# Mutating an antibody Fv against mycoredoxin

The target was bacterial mycoredoxin: MSEEIIMYGTTWCPDCYRAKSFLKSRGISFKWIDIAVDPAATTEVERINKGNRSVPTIVFPDGSILVEPSNSELEKKLQSGT

The starting Fv, with its heavy chain (HC) and light chain (LC) each numbered sequentially: VH: QVQLVQSGAEVKKPGASVKVSCKASGYADKDFYITWVRQAPGQGLEWMGWIESFNDKTNYAQRLQGRVTMTTDTSTSTAYMELRSLRSDDTAVYYCARGVGEDDDDDDIFIIPWGQGTLVTVSS VL: DIQMTQSPSSLSASVGDRVTITCRASQSIDEFLNWYQQKPGKAPKLLISAAHYLQSGVPSRFSGSGSGTDFTLTISSLQPDDFATYYCQQIYDEPETFGQGTKLEIK

A model of the two together, with the target as the first chain:
């Protein structure tokens, strides 16, 4: 069981960079997983997204998941009690 | 190091379409992400949208919705931007750029390459 | 859309001058701001990301500061190679809008 936020992404993805930067700017720690070099992580992202390799995919400690969220969606999620 | 080379200048009439190519080379990644930006003569930079090859996902500027299509060909490492129903105010230099990101999965910042630009002139 | 307003629109300066260019966002964008340099006939070049992170190969005389709505690009001692147009860009939300540009000319 992860007690931290997990972000699946790739280093070339600007949405991933934006989401990473947003969490870092709030002082929120997370585990970064680069799916481009991790076949098991790619499979997990595809499982979550019904076959799609959608990035970023962010898994929260409460088990909820945000897929390709905007900064506004991330803000709402963090305010609602993560 | 990544290099982006764009197709040559084009002259078009109003109502026509143009398709600009952007070939990435010198790269390690199989997938890529390309942002398109244009600049009308003597004007500032305008964000047009982006495409990523990993999921074939696009995001377009709202005022271009319905007129723009961005595609990729991963076998040739090439991105394309097609703009339809051209108007004279579409005359601009069109740039492709790799998005802002990191050189690896850590916090490092890397230089984001831009293509050399493609002049598209729309004149009657 | 988030509007980015640069000030001044143009300025003339001499080699060795300290130059300051400002950029103001219509809403908070935290530190999600890039600075670019563009020379005539050339593509823009990224100078600074995240408001203050100097890109590799960019001279240390360039610096960026600010957070929220007000941002500054500073050139501590102007060099001949620095005459160009400078743009800020917010990457907080899409569309990732640019400022209108600041043209820096030799005096």
């Amino acid at each position: 069981m992860s007690e931290e936020i997990i972000m699946y992404g790739t280093t070339w993805c600007p949405d991933c960079y934006r989401a990473k930067s947003f969490l870092k700017s709030r002082g929120i720690s997370f585990k970064w997983i680069d799916i481009a070099v991790d076949p098991a992580a790619t499979t997990e992202v595809e499982r979550i997204n019904k076959g799609n390799r959608s990035v970023p995919t962010i898994v929260f400690p409460d088990g909820s998941i945000l897929v390709e969220p905007s900064n506004s969606e991330l803000e709402k999620k963090l305010q609602s009690g993560t | 190091q990544v290099q982006l080379v764009q197709s040559g200048a084009e002259v078009k009439k109003p109502g026509a379409s143009v398709k600009v190519s952007c070939k990435a080379s010198g790269y390690a990644d199989k997938d890529f992400y390309i942002t398109w930006v244009r600049q009308a003569p003597g004007q500032g930079l305008e964000w047009m949208g982006w495409i990523e090859s990993f999921n074939d996902k696009t995001n377009y500027a709202q005022r271009l919705q319905g007129r723009v299509t961005m595609t990729t060909d991963t076998s040739t490492s090439t991105a394309y931007m097609e703009l339809r129903s051209l108007r004279s105010d579409d005359t601009a230099v069109y740039y492709c750029a790799r998005g802002v990101g990191e050189d690896d999965d850590d916090d490092d910042i890397f230089i984001i390459p831009w293509g050399q630009g493609t002049l598209v002139t729309v004149s009657s | 859309d988030i509007q980015m307003t640069q000030s001044p629109s143009s300025l003339s300066a001499s080699v060795g001058d300290r130059v300051t260019i400002t950029c103001r966002a219509s809403q908070s964008i935290d530190e999600f701001l890039n600075w670019y340099q563009q020379k005539p006939g050339k593509a823009p070049k990224l100078l600074i990301s995240a408001a203050h992170y100097l890109q590799s190969g960019v001279p240390s005389r360039f610096s960026g500061s600010g957070s929220g709505t007000d941002f500054t690009l500073t050139i501590s001692s102007l060099q001949p190679d620095d005459f160009a147009t400078y743009y800020c860009q917010q990457i907080y939300d899409e569309p990732e809008t640019f400022g209108q540009g600041t043209k820096l000319e030799i005096k």

All structures and binding effects described here were computed, not observed in experiments.

1. The first round changed LC Ile91 to Asp in CDR-L3, and predicted affinity rose. The isoleucine had rested against the target's Tyr17, whereas the aspartate only grazed Arg18, and HC Val100 also lost touch with Tyr17. Nearby, LC Asp93 gained hydrogen bonds to the backbone of target Asn71 and to Ser72. These bonds, along with a negative charge near the arginine, may have outweighed the lost packing. This design became the parent.

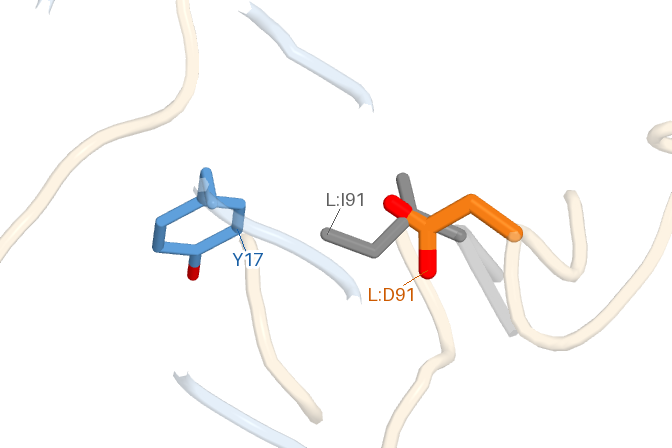
LC Ile91 to Asp beside target Tyr17, with the old side chain in gray, the new one in orange and the target in blue. In every panel, a dashed line is a polar contact in that particular model; some don't hold up in repeat predictions, and the text doesn't count them.

2. With LC Asp93 mutated to Thr, predicted affinity fell sharply. The aspartate had formed hydrogen bonds with the backbone of target Asn71 and Ser72 and with the serine itself. The mutant could not be placed reliably on the target, so its contacts are unknown, but a neutral, branched threonine is plausibly a poor substitute for a carboxylate that accepts hydrogen bonds. The parent was kept.

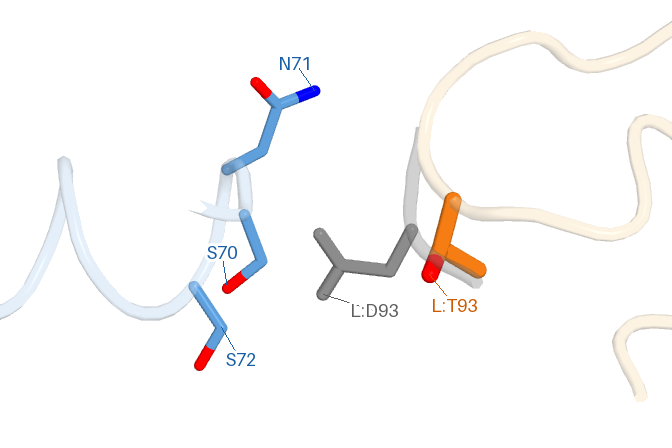
LC Asp93 to Thr, shown with target Ser70, Asn71 and Ser72.

3. HC Phe54 to Val and HC Asn55 to Thr, made together in CDR-H2, were predicted to diminish binding. The phenylalanine had lain against target Arg53, while the smaller valine met Thr10 instead. Position 55 made only glancing contacts in either form, and HC Val100 returned to target Tyr17. Losing a broad ring against the arginine may have been costly, although the two mutations cannot be judged separately. Neither was retained.

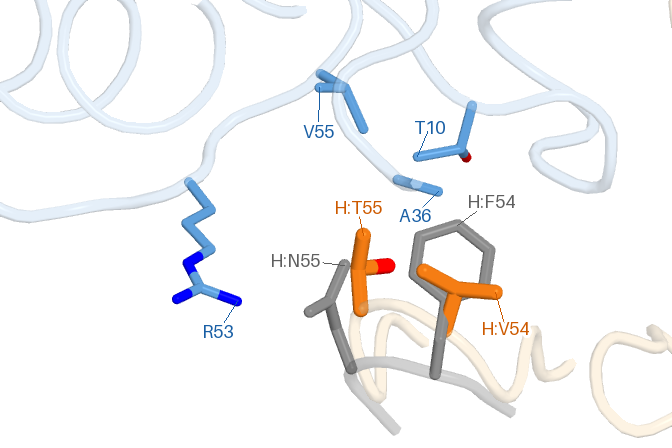
HC Phe54 to Val and HC Asn55 to Thr near target Thr10, Ala36, Arg53 and Val55, with the old binder overlaid on the new pose.

4. This round combined HC Tyr33 to Lys with LC Glu96 to Leu, and predicted affinity was essentially unchanged. In CDR-H1, the tyrosine's contact with target Pro14 gave way to a salt bridge from the lysine to Asp15, though the new positive charge also sat near Arg18. In CDR-L3, the leucine gave up the glutamate's salt bridge to Arg18. HC Glu52 also ended up near the like-charged target Asp15. The electrostatic gains and losses may have cancelled, and the parent stayed in place.

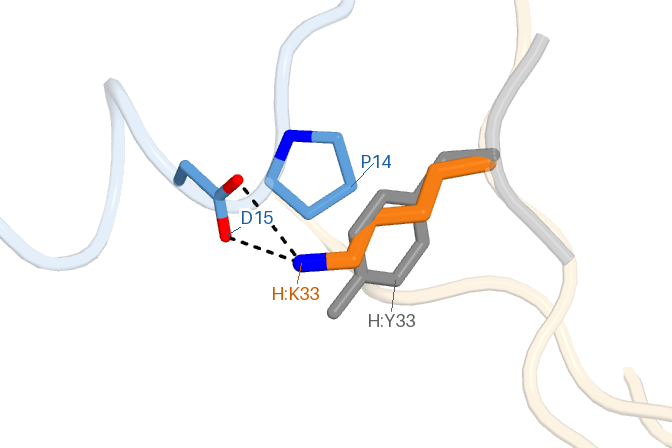
HC Tyr33 to Lys, shown with target Pro14 and Asp15.

5. Predicted affinity was higher after HC Ile34 to Val and LC Glu94 to Lys. HC position 34 made no lasting contact with the target before or after. LC Glu94 had bridged to target Arg18 while lying close to the negative Asp15, and the lysine reversed this, pairing with Asp15 while lying close to Arg18. LC Glu96 lost its bridge to Arg18, but HC Asp29, Phe54 and Asp108 gained contacts with target Trp12, Val55 and Tyr17, respectively. The charge reversal is the more visible change, yet it traded one repulsion for another and was never tested alone. Both mutations entered the parent.

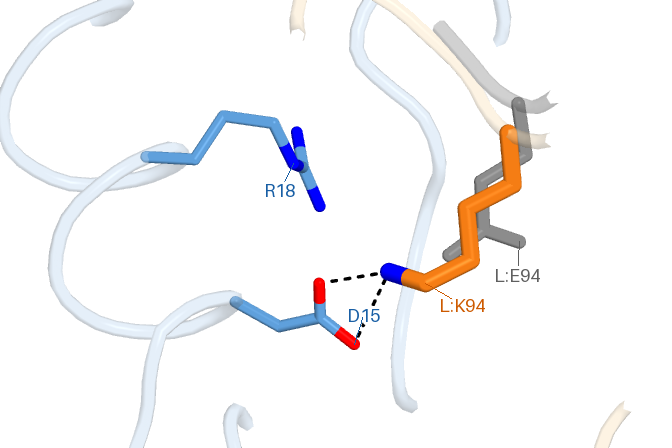
LC Glu94 to Lys, shown with target Asp15 and Arg18.

6. Pairing HC Tyr33 to Ile with LC Asp30 to Ser was predicted to diminish binding greatly. The isoleucine preserved the tyrosine's contacts with target Trp12 and Pro14 and added Cys13. In CDR-L1, the serine reduced a salt bridge with target Arg26 to a hydrogen bond. LC Phe32 gained contact with Asn71, but HC Phe54 drew away from Thr10 and Ile35, and HC Lys57 no longer lay against Glu68. The missing charge pair and a looser CDR-H2 are both possible causes, and the pair was dropped.

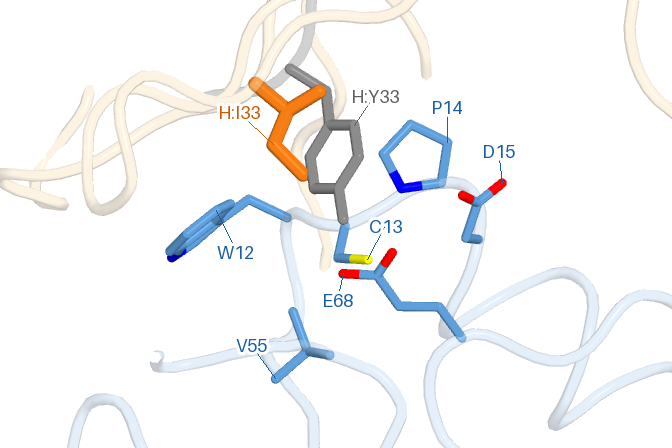
HC Tyr33 to Ile among target Trp12, Cys13, Pro14, Asp15, Val55 and Glu68.

7. Mutating HC Phe54 to Leu left predicted affinity about where it was. The ring had spanned target Thr10, Trp12, Ile35, Arg53 and Val55, while the leucine reached only Trp12 and Arg53, and HC Lys57 lost its packing with Glu68. Unlike the valine of round 3, leucine still reached Arg53, which suggests that a sufficiently long hydrophobic side chain can serve here without being aromatic. The parent kept its phenylalanine.

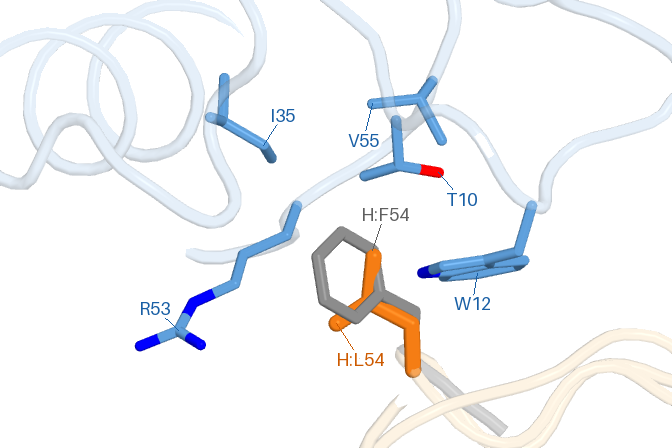
HC Phe54 to Leu, shown with target Thr10, Trp12, Ile35, Arg53 and Val55.

8. When HC Phe110 to Leu was joined with LC Phe32 to Tyr, predicted affinity was lower. In CDR-H3, Phe110 had covered target Trp12, Cys13, Pro14 and Tyr17, and the leucine kept only Tyr17. In CDR-L1, the tyrosine retained the ring's contacts with Arg18, Ser21 and Phe22 on a target helix, reached Asn71, and hydrogen-bonded to the backbone of Arg18 and Phe22. HC Phe54 lost Thr10 and Ile35, and HC Asn55 lost its bond to the Arg53 backbone. This round alone could not apportion the decline, and both mutations were discarded.

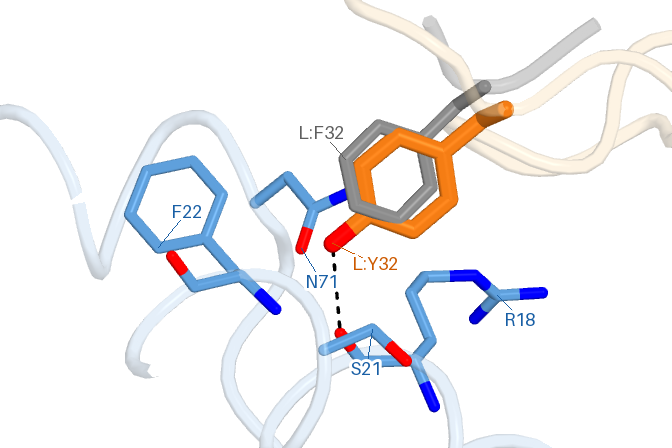
LC Phe32 to Tyr, shown with target Arg18, Ser21, Phe22 and Asn71.

9. LC Asp91 to His was predicted to diminish binding. Both side chains merely brushed target Arg18, the aspartate also skimming Asn71, and HC Phe54 lost contact with Val55. Such light contacts explain little. Since aspartate outperformed both isoleucine and histidine, a small acidic residue may best suit the neighborhood of the positive arginine. Asp91 remained.

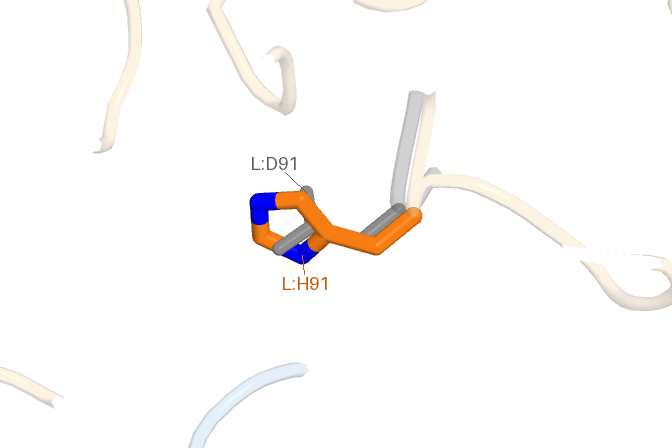
Close-up of LC Asp91 to His.

10. Changing LC Asp93 to Leu made predicted affinity fall steeply. The leucine side chain could not form the aspartate's hydrogen bonds at target Asn71 and Ser72, and it found no stable contact of its own. LC Tyr92 also lost its packing with target Phe22, as did HC Lys57 with Glu68 and HC Asp108 with Tyr17. Together with round 2, this suggests that the carboxylate helped to hold the Fv in position. The parent was unchanged.

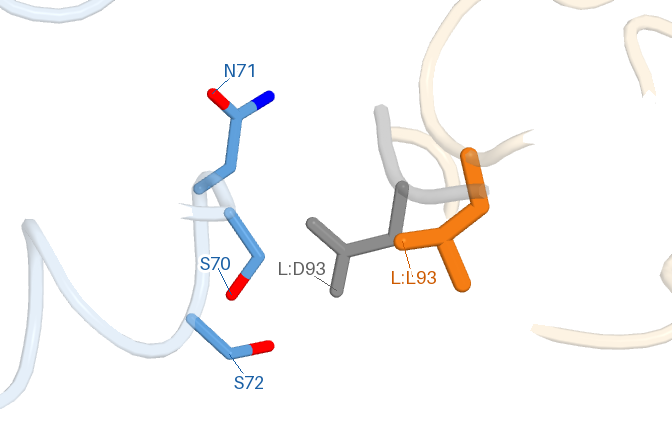
LC Asp93 to Leu, shown with target Ser70, Asn71 and Ser72.

11. Tested by itself, LC Phe32 to Tyr gave a much lower predicted affinity. The tyrosine stayed against target Ser21 and Phe22 and hydrogen-bonded to their backbone, but lost the phenylalanine's contact with Arg18. Helical backbone groups are usually hydrogen-bonded already, so an added hydroxyl may gain little while paying to shed water and crowding the site. Because the decline needed no second mutation, the result of round 8 cannot simply be blamed on HC Leu110. Phe32 was kept.

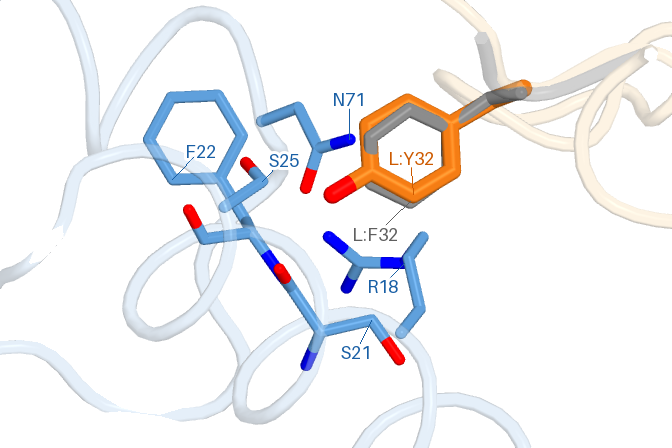
LC Phe32 to Tyr beside target Arg18, Ser21, Phe22, Ser25 and Asn71.

12. Predicted affinity also fell with LC Phe32 to Met. Of the ring's partners, target Arg18, Ser21 and Phe22, the methionine held only Phe22. LC Asp91 engaged Arg18 more closely, but LC Asp30 came near the like-charged target Glu75, and packing was lost between LC Tyr92 and Phe22, HC Lys57 and Glu68, and HC Asp108 and Tyr17. With both methionine and tyrosine faring worse, this stretch of helix appeared to prefer a flat, wholly nonpolar ring. The mutation was not carried forward.

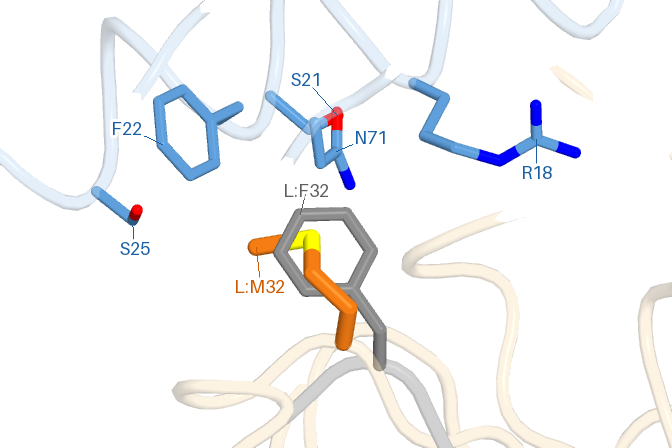
LC Phe32 to Met beside target Arg18, Ser21, Phe22, Ser25 and Asn71.

13. HC Tyr33 to Ala together with HC Glu52 to Asp was predicted to boost binding. Despite its size, the alanine still touched target Trp12 and Pro14. In CDR-H2, Glu52 had lain near the negative target Glu68, whereas the shorter aspartate escaped that repulsion and hydrogen-bonded to Trp12. HC Trp50 settled against Pro14 and Asp15, and HC Lys57 gained a salt bridge to Asp15. In exchange, HC Phe54 left Val55, and HC Asp108 lost both Tyr17 and a salt bridge to Lys20. The smaller side chains may have let CDR-H2 fit more closely around Pro14 and Asp15, though their individual shares are unknown. This design became the parent.

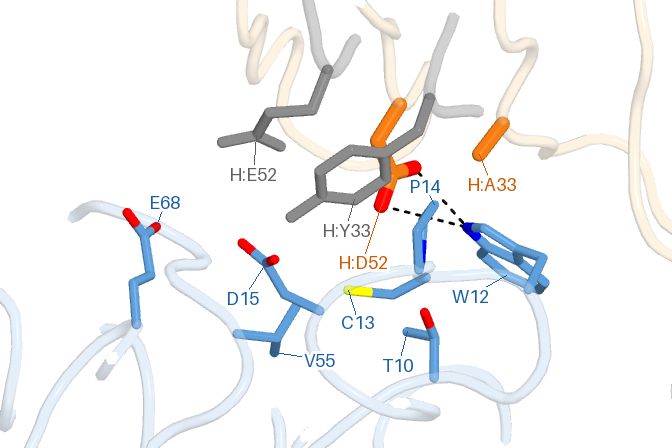
HC Tyr33 to Ala and HC Glu52 to Asp, shown with target Thr10, Trp12, Cys13, Pro14, Asp15, Val55 and Glu68.

14. Combining HC Asp29 to Ser with LC Phe32 to Tyr made predicted affinity drop a long way. HC position 29, in CDR-H1, held no consistent contact in either form. The tyrosine bonded to the backbone of target Arg18 and Phe22 but lost the ring's packing with Phe22. Round 11 makes the tyrosine the likelier cause, without clearing the serine. Neither mutation was adopted.

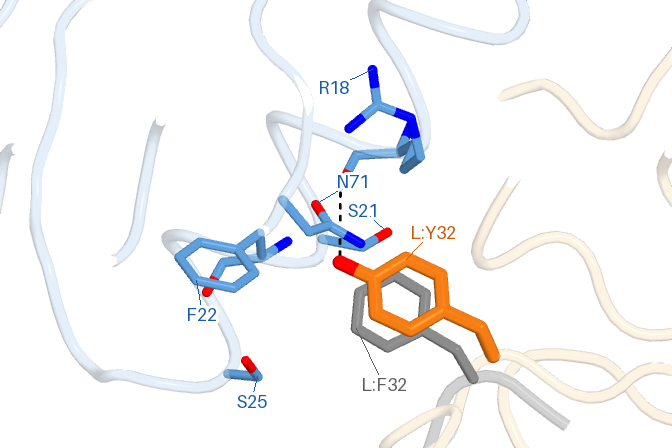
LC Phe32 to Tyr, shown with target Arg18, Ser21, Phe22, Ser25 and Asn71.

15. HC Asp104 to Glu, in CDR-H3, had no appreciable effect on predicted affinity. The aspartate had only skirted target Lys20, Lys24 and Trp32, and the glutamate made no persistent contact. Lengthening a peripheral side chain while preserving its charge apparently mattered little, and the parent was retained.

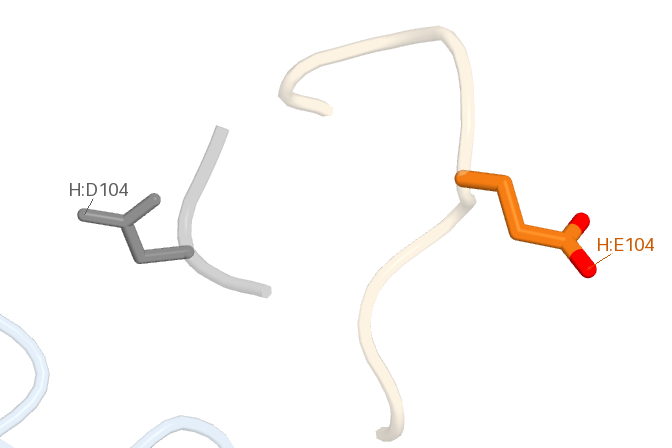
HC Asp104 to Glu, with the old binder overlaid on the new pose.

16. With LC Pro95 mutated to Glu, predicted affinity rose. Neither residue made a lasting contact with the target, so the effect was probably indirect. The adjacent LC Lys94 gained a hydrogen bond to the backbone of target Glu68 and came to rest against Ser70. Around target Trp12, HC Asp29 gained a hydrogen bond, while HC Asp52 lost one and HC Asp31 and Phe54 lost their packing. Proline restricts the backbone, and replacing it may have let CDR-L3 adjust. The mutation was kept.

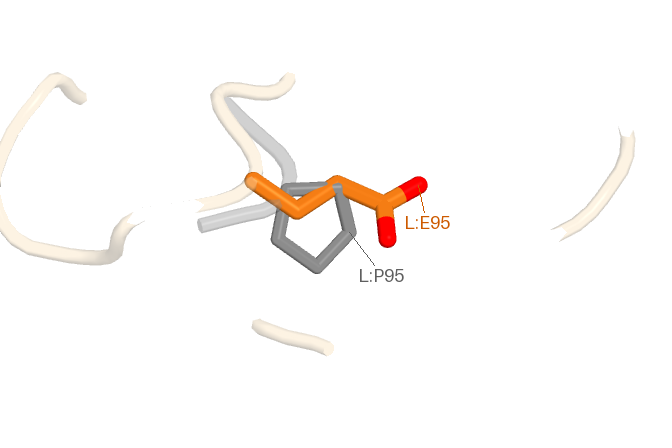
Close-up of LC Pro95 to Glu.

The best design came from round 16, with a confidently modelled interface and a predicted affinity far higher than that of the starting Fv. It carried HC Tyr33 to Ala, Ile34 to Val and Glu52 to Asp, along with LC Ile91 to Asp, Glu94 to Lys and Pro95 to Glu.

Its sequence was: VH: QVQLVQSGAEVKKPGASVKVSCKASGYADKDFAVTWVRQAPGQGLEWMGWIDSFNDKTNYAQRLQGRVTMTTDTSTSTAYMELRSLRSDDTAVYYCARGVGEDDDDDDIFIIPWGQGTLVTVSS VL: DIQMTQSPSSLSASVGDRVTITCRASQSIDEFLNWYQQKPGKAPKLLISAAHYLQSGVPSRFSGSGSGTDFTLTISSLQPDDFATYYCQQDYDKEETFGQGTKLEIK

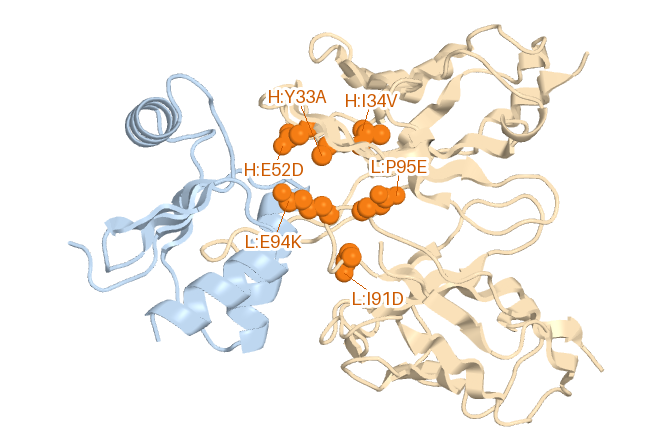
The final complex, with the target in pale blue, the binder in pale orange and the side chains that differ from the start as orange spheres.

Against mycoredoxin, the predictions favored nonpolar packing on two patches. On the helix bearing target Arg18, Ser21 and Phe22, they favored phenylalanine at LC 32, with LC Tyr92 alongside at Phe22 and Asn71. Around target Trp12 and Pro14, the best design used HC Trp50, Phe110 and Asp29, with a small alanine at HC 33 that had arrived together with Asp52. Near target Arg53, HC 54 accepted either phenylalanine or leucine.

Complementary charges bordered these patches: HC Lys57 met target Asp15 and Glu68, HC Glu102 and Asp104 met Lys24, and LC Asp30 met Arg26. In CDR-L3, the predictions favored aspartate at LC 91 and 93, although neither was among the final model's main contacts, and glutamate over proline at LC 95, next to a Lys94 that reached the Glu68 backbone.

The clearest things to avoid were tyrosine or methionine at LC 32, threonine or leucine at LC 93, and histidine at LC 91. Removing the charge at LC 30 or shrinking HC 54 to valine also looked risky, though each was tested only in combination. Added hydrogen bonds did not guarantee a higher predicted affinity, as LC Tyr32 repeatedly showed.